The target is a response regulatory domain-containing protein from Alphaproteobacteria.

Target sequence: MQVLIVESSPEIGRLWQRHLERQGMSVSLVAGQDEALQKLQTTAPDLIVLDLVLGDGSAFAIADYANYRHPDTRVIFTTNSSFFSDGSIFQHVANACAFLPKEVDPEDLTAMVEHYGKAAS

Starting minibinder sequence: SLALRRLLKLVKDAQNMTPEEVVEEGVRILKEAGKGSKEVLEKSKEFLKLMKEYRGDSRAFQEIVTVYGIFVLSVVRQ

All structures here are computed rather than measured, so every effect on binding is a prediction.

With valine in place of the binder's Phe47, is predicted binding increased, decreased or unchanged? It is essentially unchanged, so the starting design stays. Phe47, on helix 3, rests against the target's Ile89, which the smaller valine only grazes. That contact seems to contribute little.

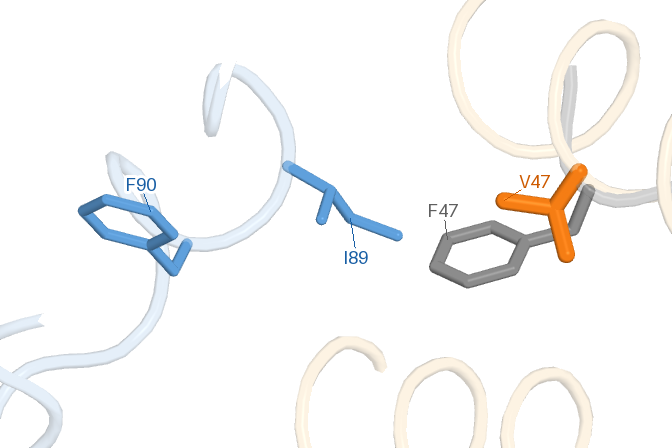
Valine (orange) in place of Phe47 (gray), with the target's Ile89 and Phe90 in blue. Each close-up shows one of several predicted models, with close polar atoms joined by dashes; the discussion ignores those that don't recur across predictions.

If asparagine goes in place of the binder's Gln62, does predicted binding go down? Yes, it drops. Gln62, on helix 4, lies against the target's Val53. The asparagine design cannot be placed reliably on the target, so there are no new contacts to explain the loss.

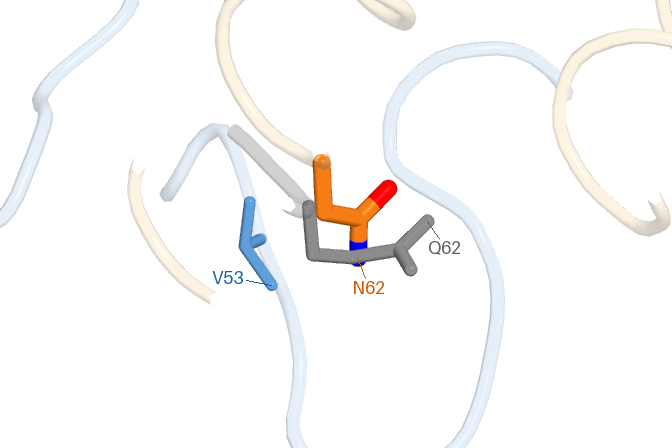
Asparagine in place of Gln62, beside the target's Val53.

Would you agree that tyrosine in place of Glu63 and arginine in place of Leu73 make a better predicted binder? No, it is predicted to bind worse. On helix 4, Glu63 hydrogen-bonds to the target's Thr79, Ser81 and Asn80 backbone, while Leu73 meets its Phe60 and Asp64. The mutant yields no dependable model of the complex, and neither mutation can be blamed alone.

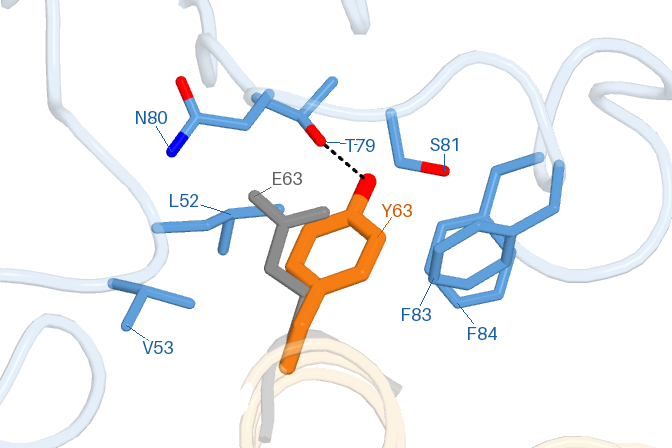
Tyrosine in place of Glu63, with target residues including Thr79, Asn80 and Ser81.

With isoleucine in place of Gln62 and valine in place of Ile64, how does the binder compare with the best design so far? Its predicted binding is comparable. Ile62 keeps the contact with the target's Val53, suggesting that an amide is unnecessary there. Val64, also on helix 4, holds the target's Phe83 but loses Phe84.

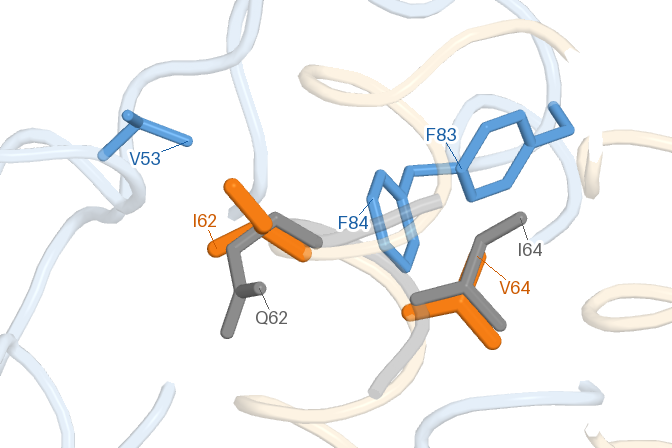
Isoleucine in place of Gln62 and valine in place of Ile64, with the target's Val53, Phe83 and Phe84.

Does isoleucine in place of the binder's Leu4 raise predicted binding, lower it or leave it alone? It leaves it about the same. Leu4, on helix 1, sits against the target's Phe60, whereas isoleucine only brushes Phe60 and Asp64. Elsewhere, the binder's Ser74 gains contact with the target's Ala94.

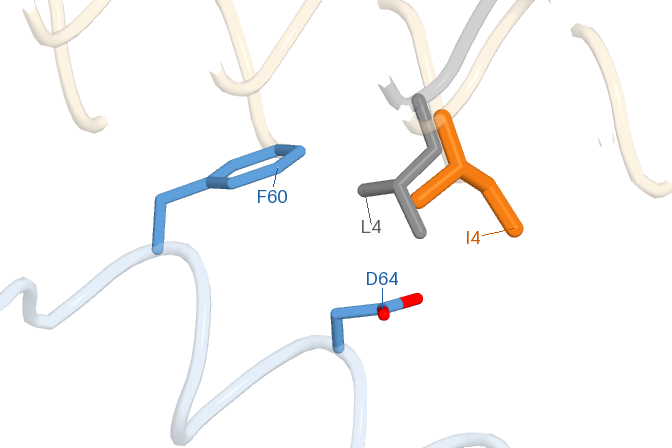
Isoleucine in place of Leu4, near the target's Phe60 and Asp64.

If leucine goes in place of the binder's Arg59, does modelled binding fall? No, it holds steady. This helix 4 position still touches the target's Val53 and Asn80, but loses a salt bridge to Asp51 and a hydrogen bond to the Val53 backbone. Removing a positive charge near the target's Lys102 may offset those losses.

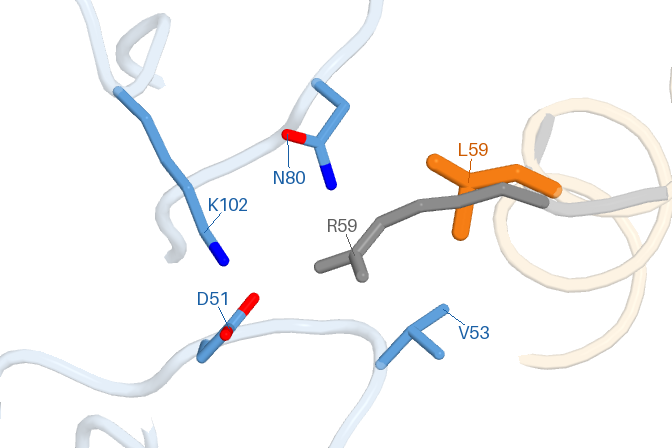
Leucine in place of Arg59, with the target's Asp51, Val53, Asn80 and Lys102.

Is it fair to say that methionine in place of Ile70 improves the binder? Yes, it is predicted to bind better and becomes the best design so far. On helix 4, methionine keeps the target's Phe60 and Phe77 while giving up Val93, and the binder's Val11 now reaches Phe60. A longer, flexible side chain may settle more easily against these aromatic rings.

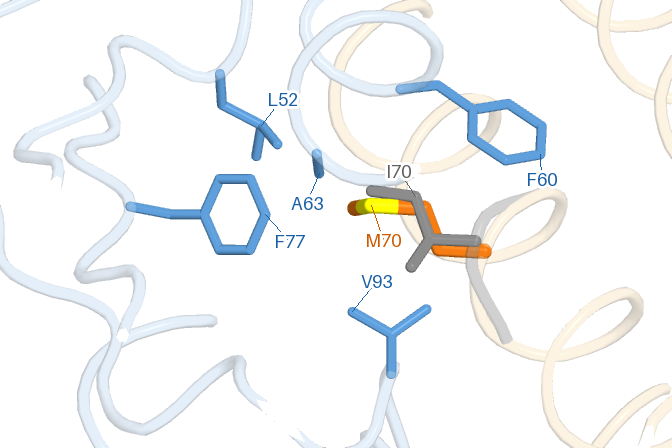
Methionine in place of Ile70, with target residues including Phe60, Phe77 and Val93.

Given valine in place of Met70, how does the binder fare against the best design so far? Its predicted binding is far worse, so methionine stays. Valine touches the target's Phe60 and Val93 but misses Phe77, which both isoleucine and methionine reach. It is probably too short to fill this hydrophobic site. The binder's Glu63 also loses contact with the target's Phe84.

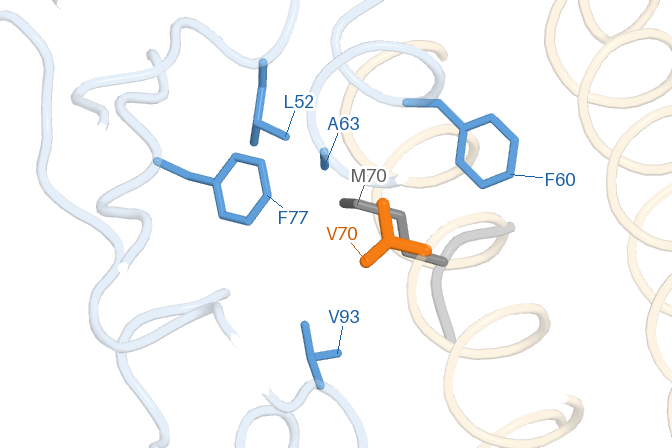
Valine in place of Met70, with target residues including Phe60, Phe77 and Val93.

Is computed binding increased, decreased or unchanged by lysine in place of the binder's Arg28? It is effectively unchanged. Neither side chain makes lasting contact with the target from this helix 2 position, and the charge is conserved.

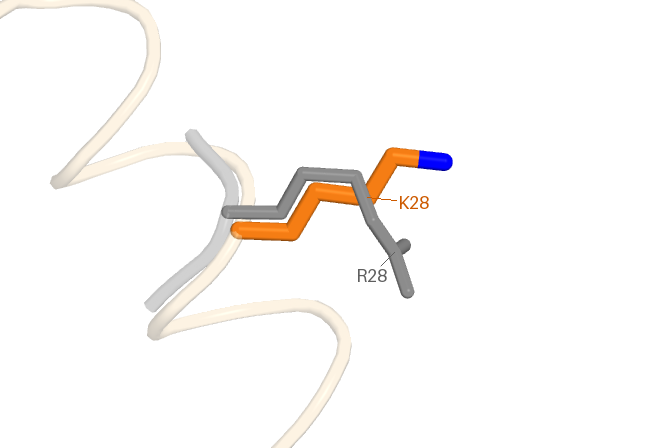
Lysine in place of Arg28, with no target residue close enough to show.

Does predicted binding go down with arginine in place of the binder's Leu4? No, it goes up, and Arg4 is carried forward. Leucine at this stage touches the target's Phe60 and Asp64. Arginine leaves Phe60 but forms a salt bridge with Asp64, and a positive charge plausibly suits that acidic neighbour better than leucine or isoleucine does.

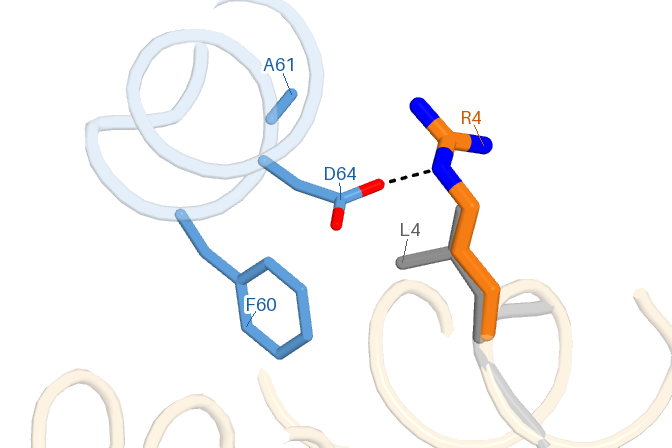
Arginine in place of Leu4, with the target's Phe60, Ala61 and Asp64.

Would you agree that glycine in place of Leu50 and glutamate in place of Tyr54 improve the binder? Yes, predicted binding is better, and both helix 3 mutations are kept. Position 50 only skims the target's Phe83 either way, while Glu54 gives up tyrosine's contact with that ring and just grazes Ser81.

The binder's Phe47 now meets the target's Phe83, Ile64 meets its Phe84, and Glu63 shifts a hydrogen bond from its Ser81 side chain to the backbone. Removing bulk may let this target loop sit better, though neither mutation can take sole credit.

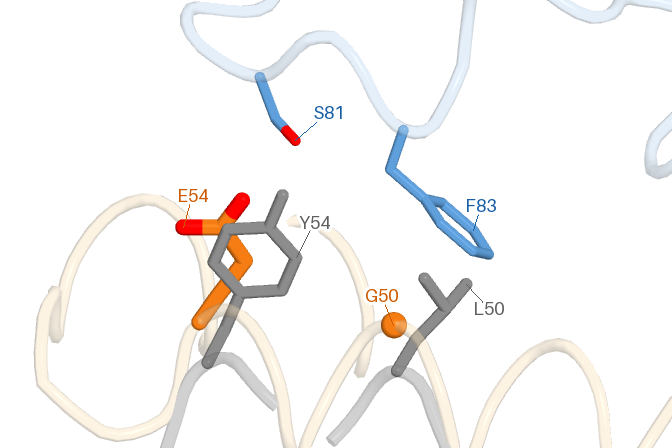
Glycine in place of Leu50 and glutamate in place of Tyr54, with the target's Ser81 and Phe83.

With tyrosine in place of Glu54 and alanine in place of Gly69, how does the binder compare with the best design so far? It is predicted to bind comparably, and neither is kept. Tyr54 regains the target's Phe83 and hydrogen-bonds to Ser82, while Ala69, on helix 4, makes fuller contact with the target's Phe60 than glycine does. The added contacts bring no evident gain.

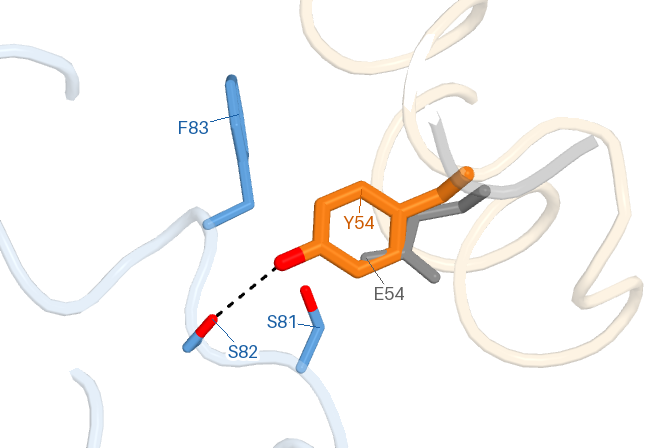
Tyrosine in place of Glu54, with the target's Ser81, Ser82 and Phe83.

Does glutamine in place of the binder's Ser74 strengthen, weaken or preserve predicted binding? It roughly preserves it. From helix 4, serine hydrogen-bonds to the backbone of the target's His92. The longer glutamine adds backbone bonds to Val93 and Ala94 and leans on His92 and Val93. The cost of immobilizing a flexible polar side chain may cancel the benefit.

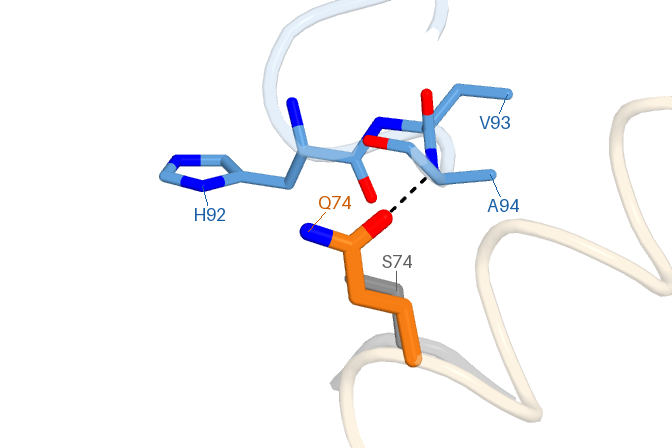
Glutamine in place of Ser74, with the target's His92, Val93 and Ala94.

If the binder has alanine in place of Gly69 and isoleucine in place of Met70, does predicted binding drop? No, it holds, and the best design so far stands. Isoleucine keeps the target's Phe60, Ala63, Phe77 and Val93 but loses Ala59, which the binder's Thr66 picks up. Ala69 presses on the target's Phe60, perhaps helping to make up for methionine's earlier advantage.

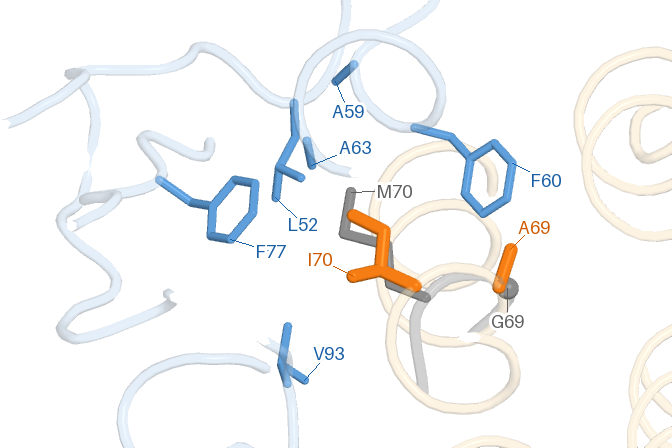
Alanine in place of Gly69 and isoleucine in place of Met70, with target residues including Ala59, Phe60 and Phe77.

Is it fair to say that phenylalanine in place of Ile64 improves the binder? No, it is predicted to bind worse. Both side chains touch the target's Phe83 and Phe84, but the binder's Phe47 loses Phe83, and its Glu63 loses the bond to the target's Ser81 backbone. The ring may crowd a loop that accommodates isoleucine or valine.

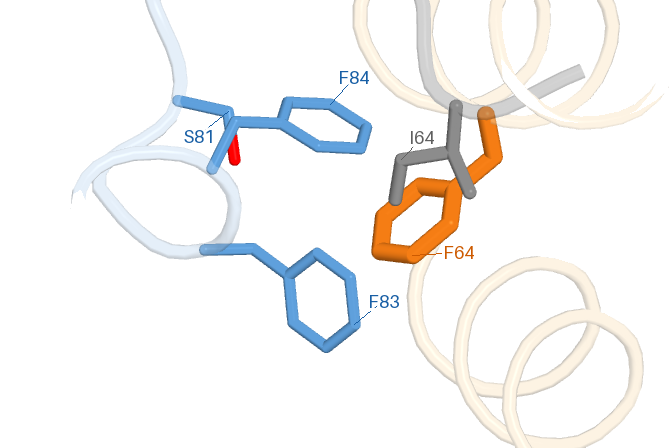
Phenylalanine in place of Ile64, with the target's Ser81, Phe83 and Phe84.

Given lysine in place of Thr66 and lysine in place of Arg77, how does the binder fare against the best design so far? Its modelled binding is far worse. Lys66 trades threonine's contact with the target's Phe60 for hydrogen bonds to the Leu52 and Leu54 backbone. Lys77 loses arginine's salt bridge to the target's Asp64, only brushing it and Asn67. Either helix 4 mutation could be responsible, one by bringing charge to a hydrophobic patch, the other by breaking an ion pair.

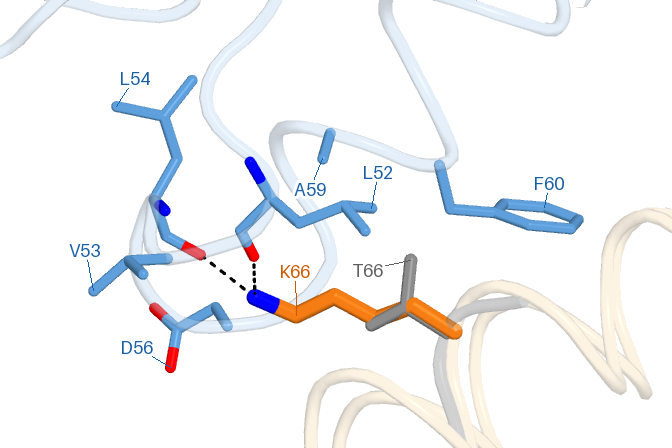
Lysine in place of Thr66, with target residues including Leu52, Leu54 and Phe60.

With methionine in place of the binder's Leu8, is expected binding increased, decreased or unchanged? It is about unchanged. From helix 1, both side chains cover the target's Phe60 and Ala61, so either hydrophobic residue appears adequate.

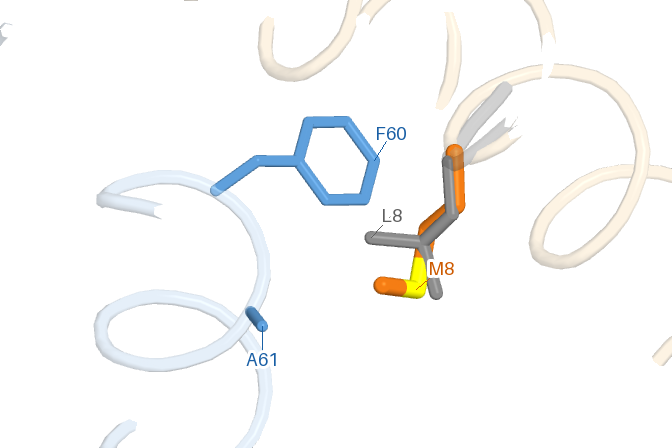
Methionine in place of Leu8, with the target's Phe60 and Ala61.

If the binder has isoleucine in place of Met70 and methionine in place of Leu73, does predicted binding go down? No, it goes up, and both are kept. Ile70 again yields the target's Ala59 to the binder's Thr66, while Met73, like leucine, lies on the target's Phe60. The binder's Glu39 gains a hydrogen bond to the target's His92, and its Ser74 switches from the His92 backbone to that of Ala94. Since isoleucine gives no advantage in earlier designs, Met73 may be helping, but it is never tested alone.

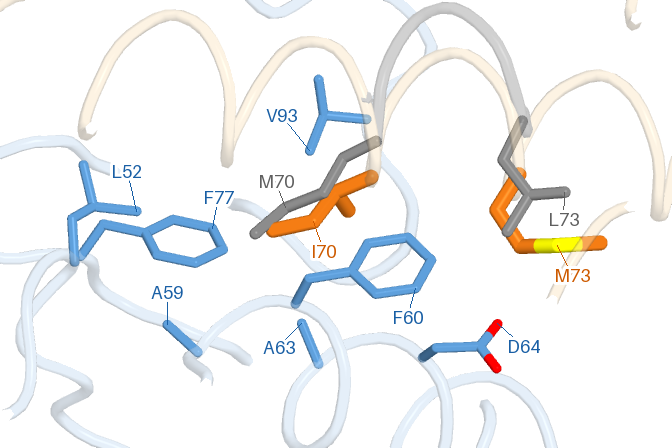
Isoleucine in place of Met70 and methionine in place of Leu73, with target residues including Ala59, Phe60 and Phe77.

This last design is the best overall and is predicted to bind far better than the start. It carries Arg4, Gly50, Glu54 and Met73, with position 70 back at isoleucine.

Final sequence: SLARRRLLKLVKDAQNMTPEEVVEEGVRILKEAGKGSKEVLEKSKEFLKGMKEERGDSRAFQEIVTVYGIFVMSVVRQ

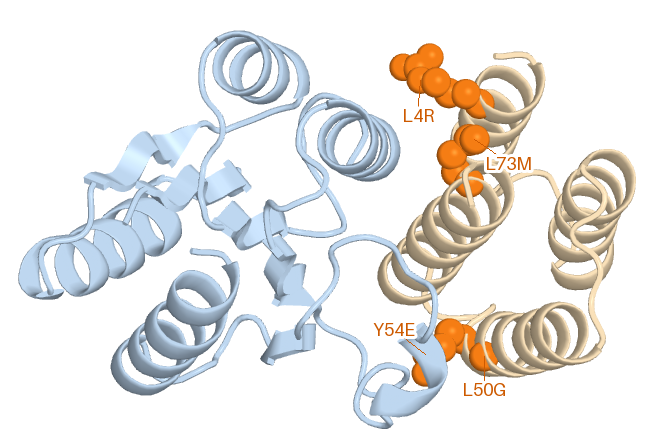
The final complex, with the target pale blue, the binder pale orange and side chains that differ from the start as orange spheres.

The predictions favor a hydrophobic face on binder helix 4, with Thr66, Val67, Ile70 and Met73 covering the patch around the target's Leu52, Phe60 and Phe77, supported by Leu7, Leu8 and Val11 of binder helix 1. Position 70 needs enough length to reach the target's Phe77, as methionine and isoleucine have. At the target's Phe83 and Phe84, they favor a moderate aliphatic side chain at binder position 64, with the less bulky pair Gly50 and Glu54 nearby.

Among polar residues, they favor the binder's Arg4 and Arg77 facing the target's Asp64, and Glu63 hydrogen-bonding along the target's Thr79 to Ser81. They disfavor valine at binder position 70, phenylalanine at 64 and asparagine at 62, as well as the pairs Tyr63 with Arg73 and Lys66 with Lys77.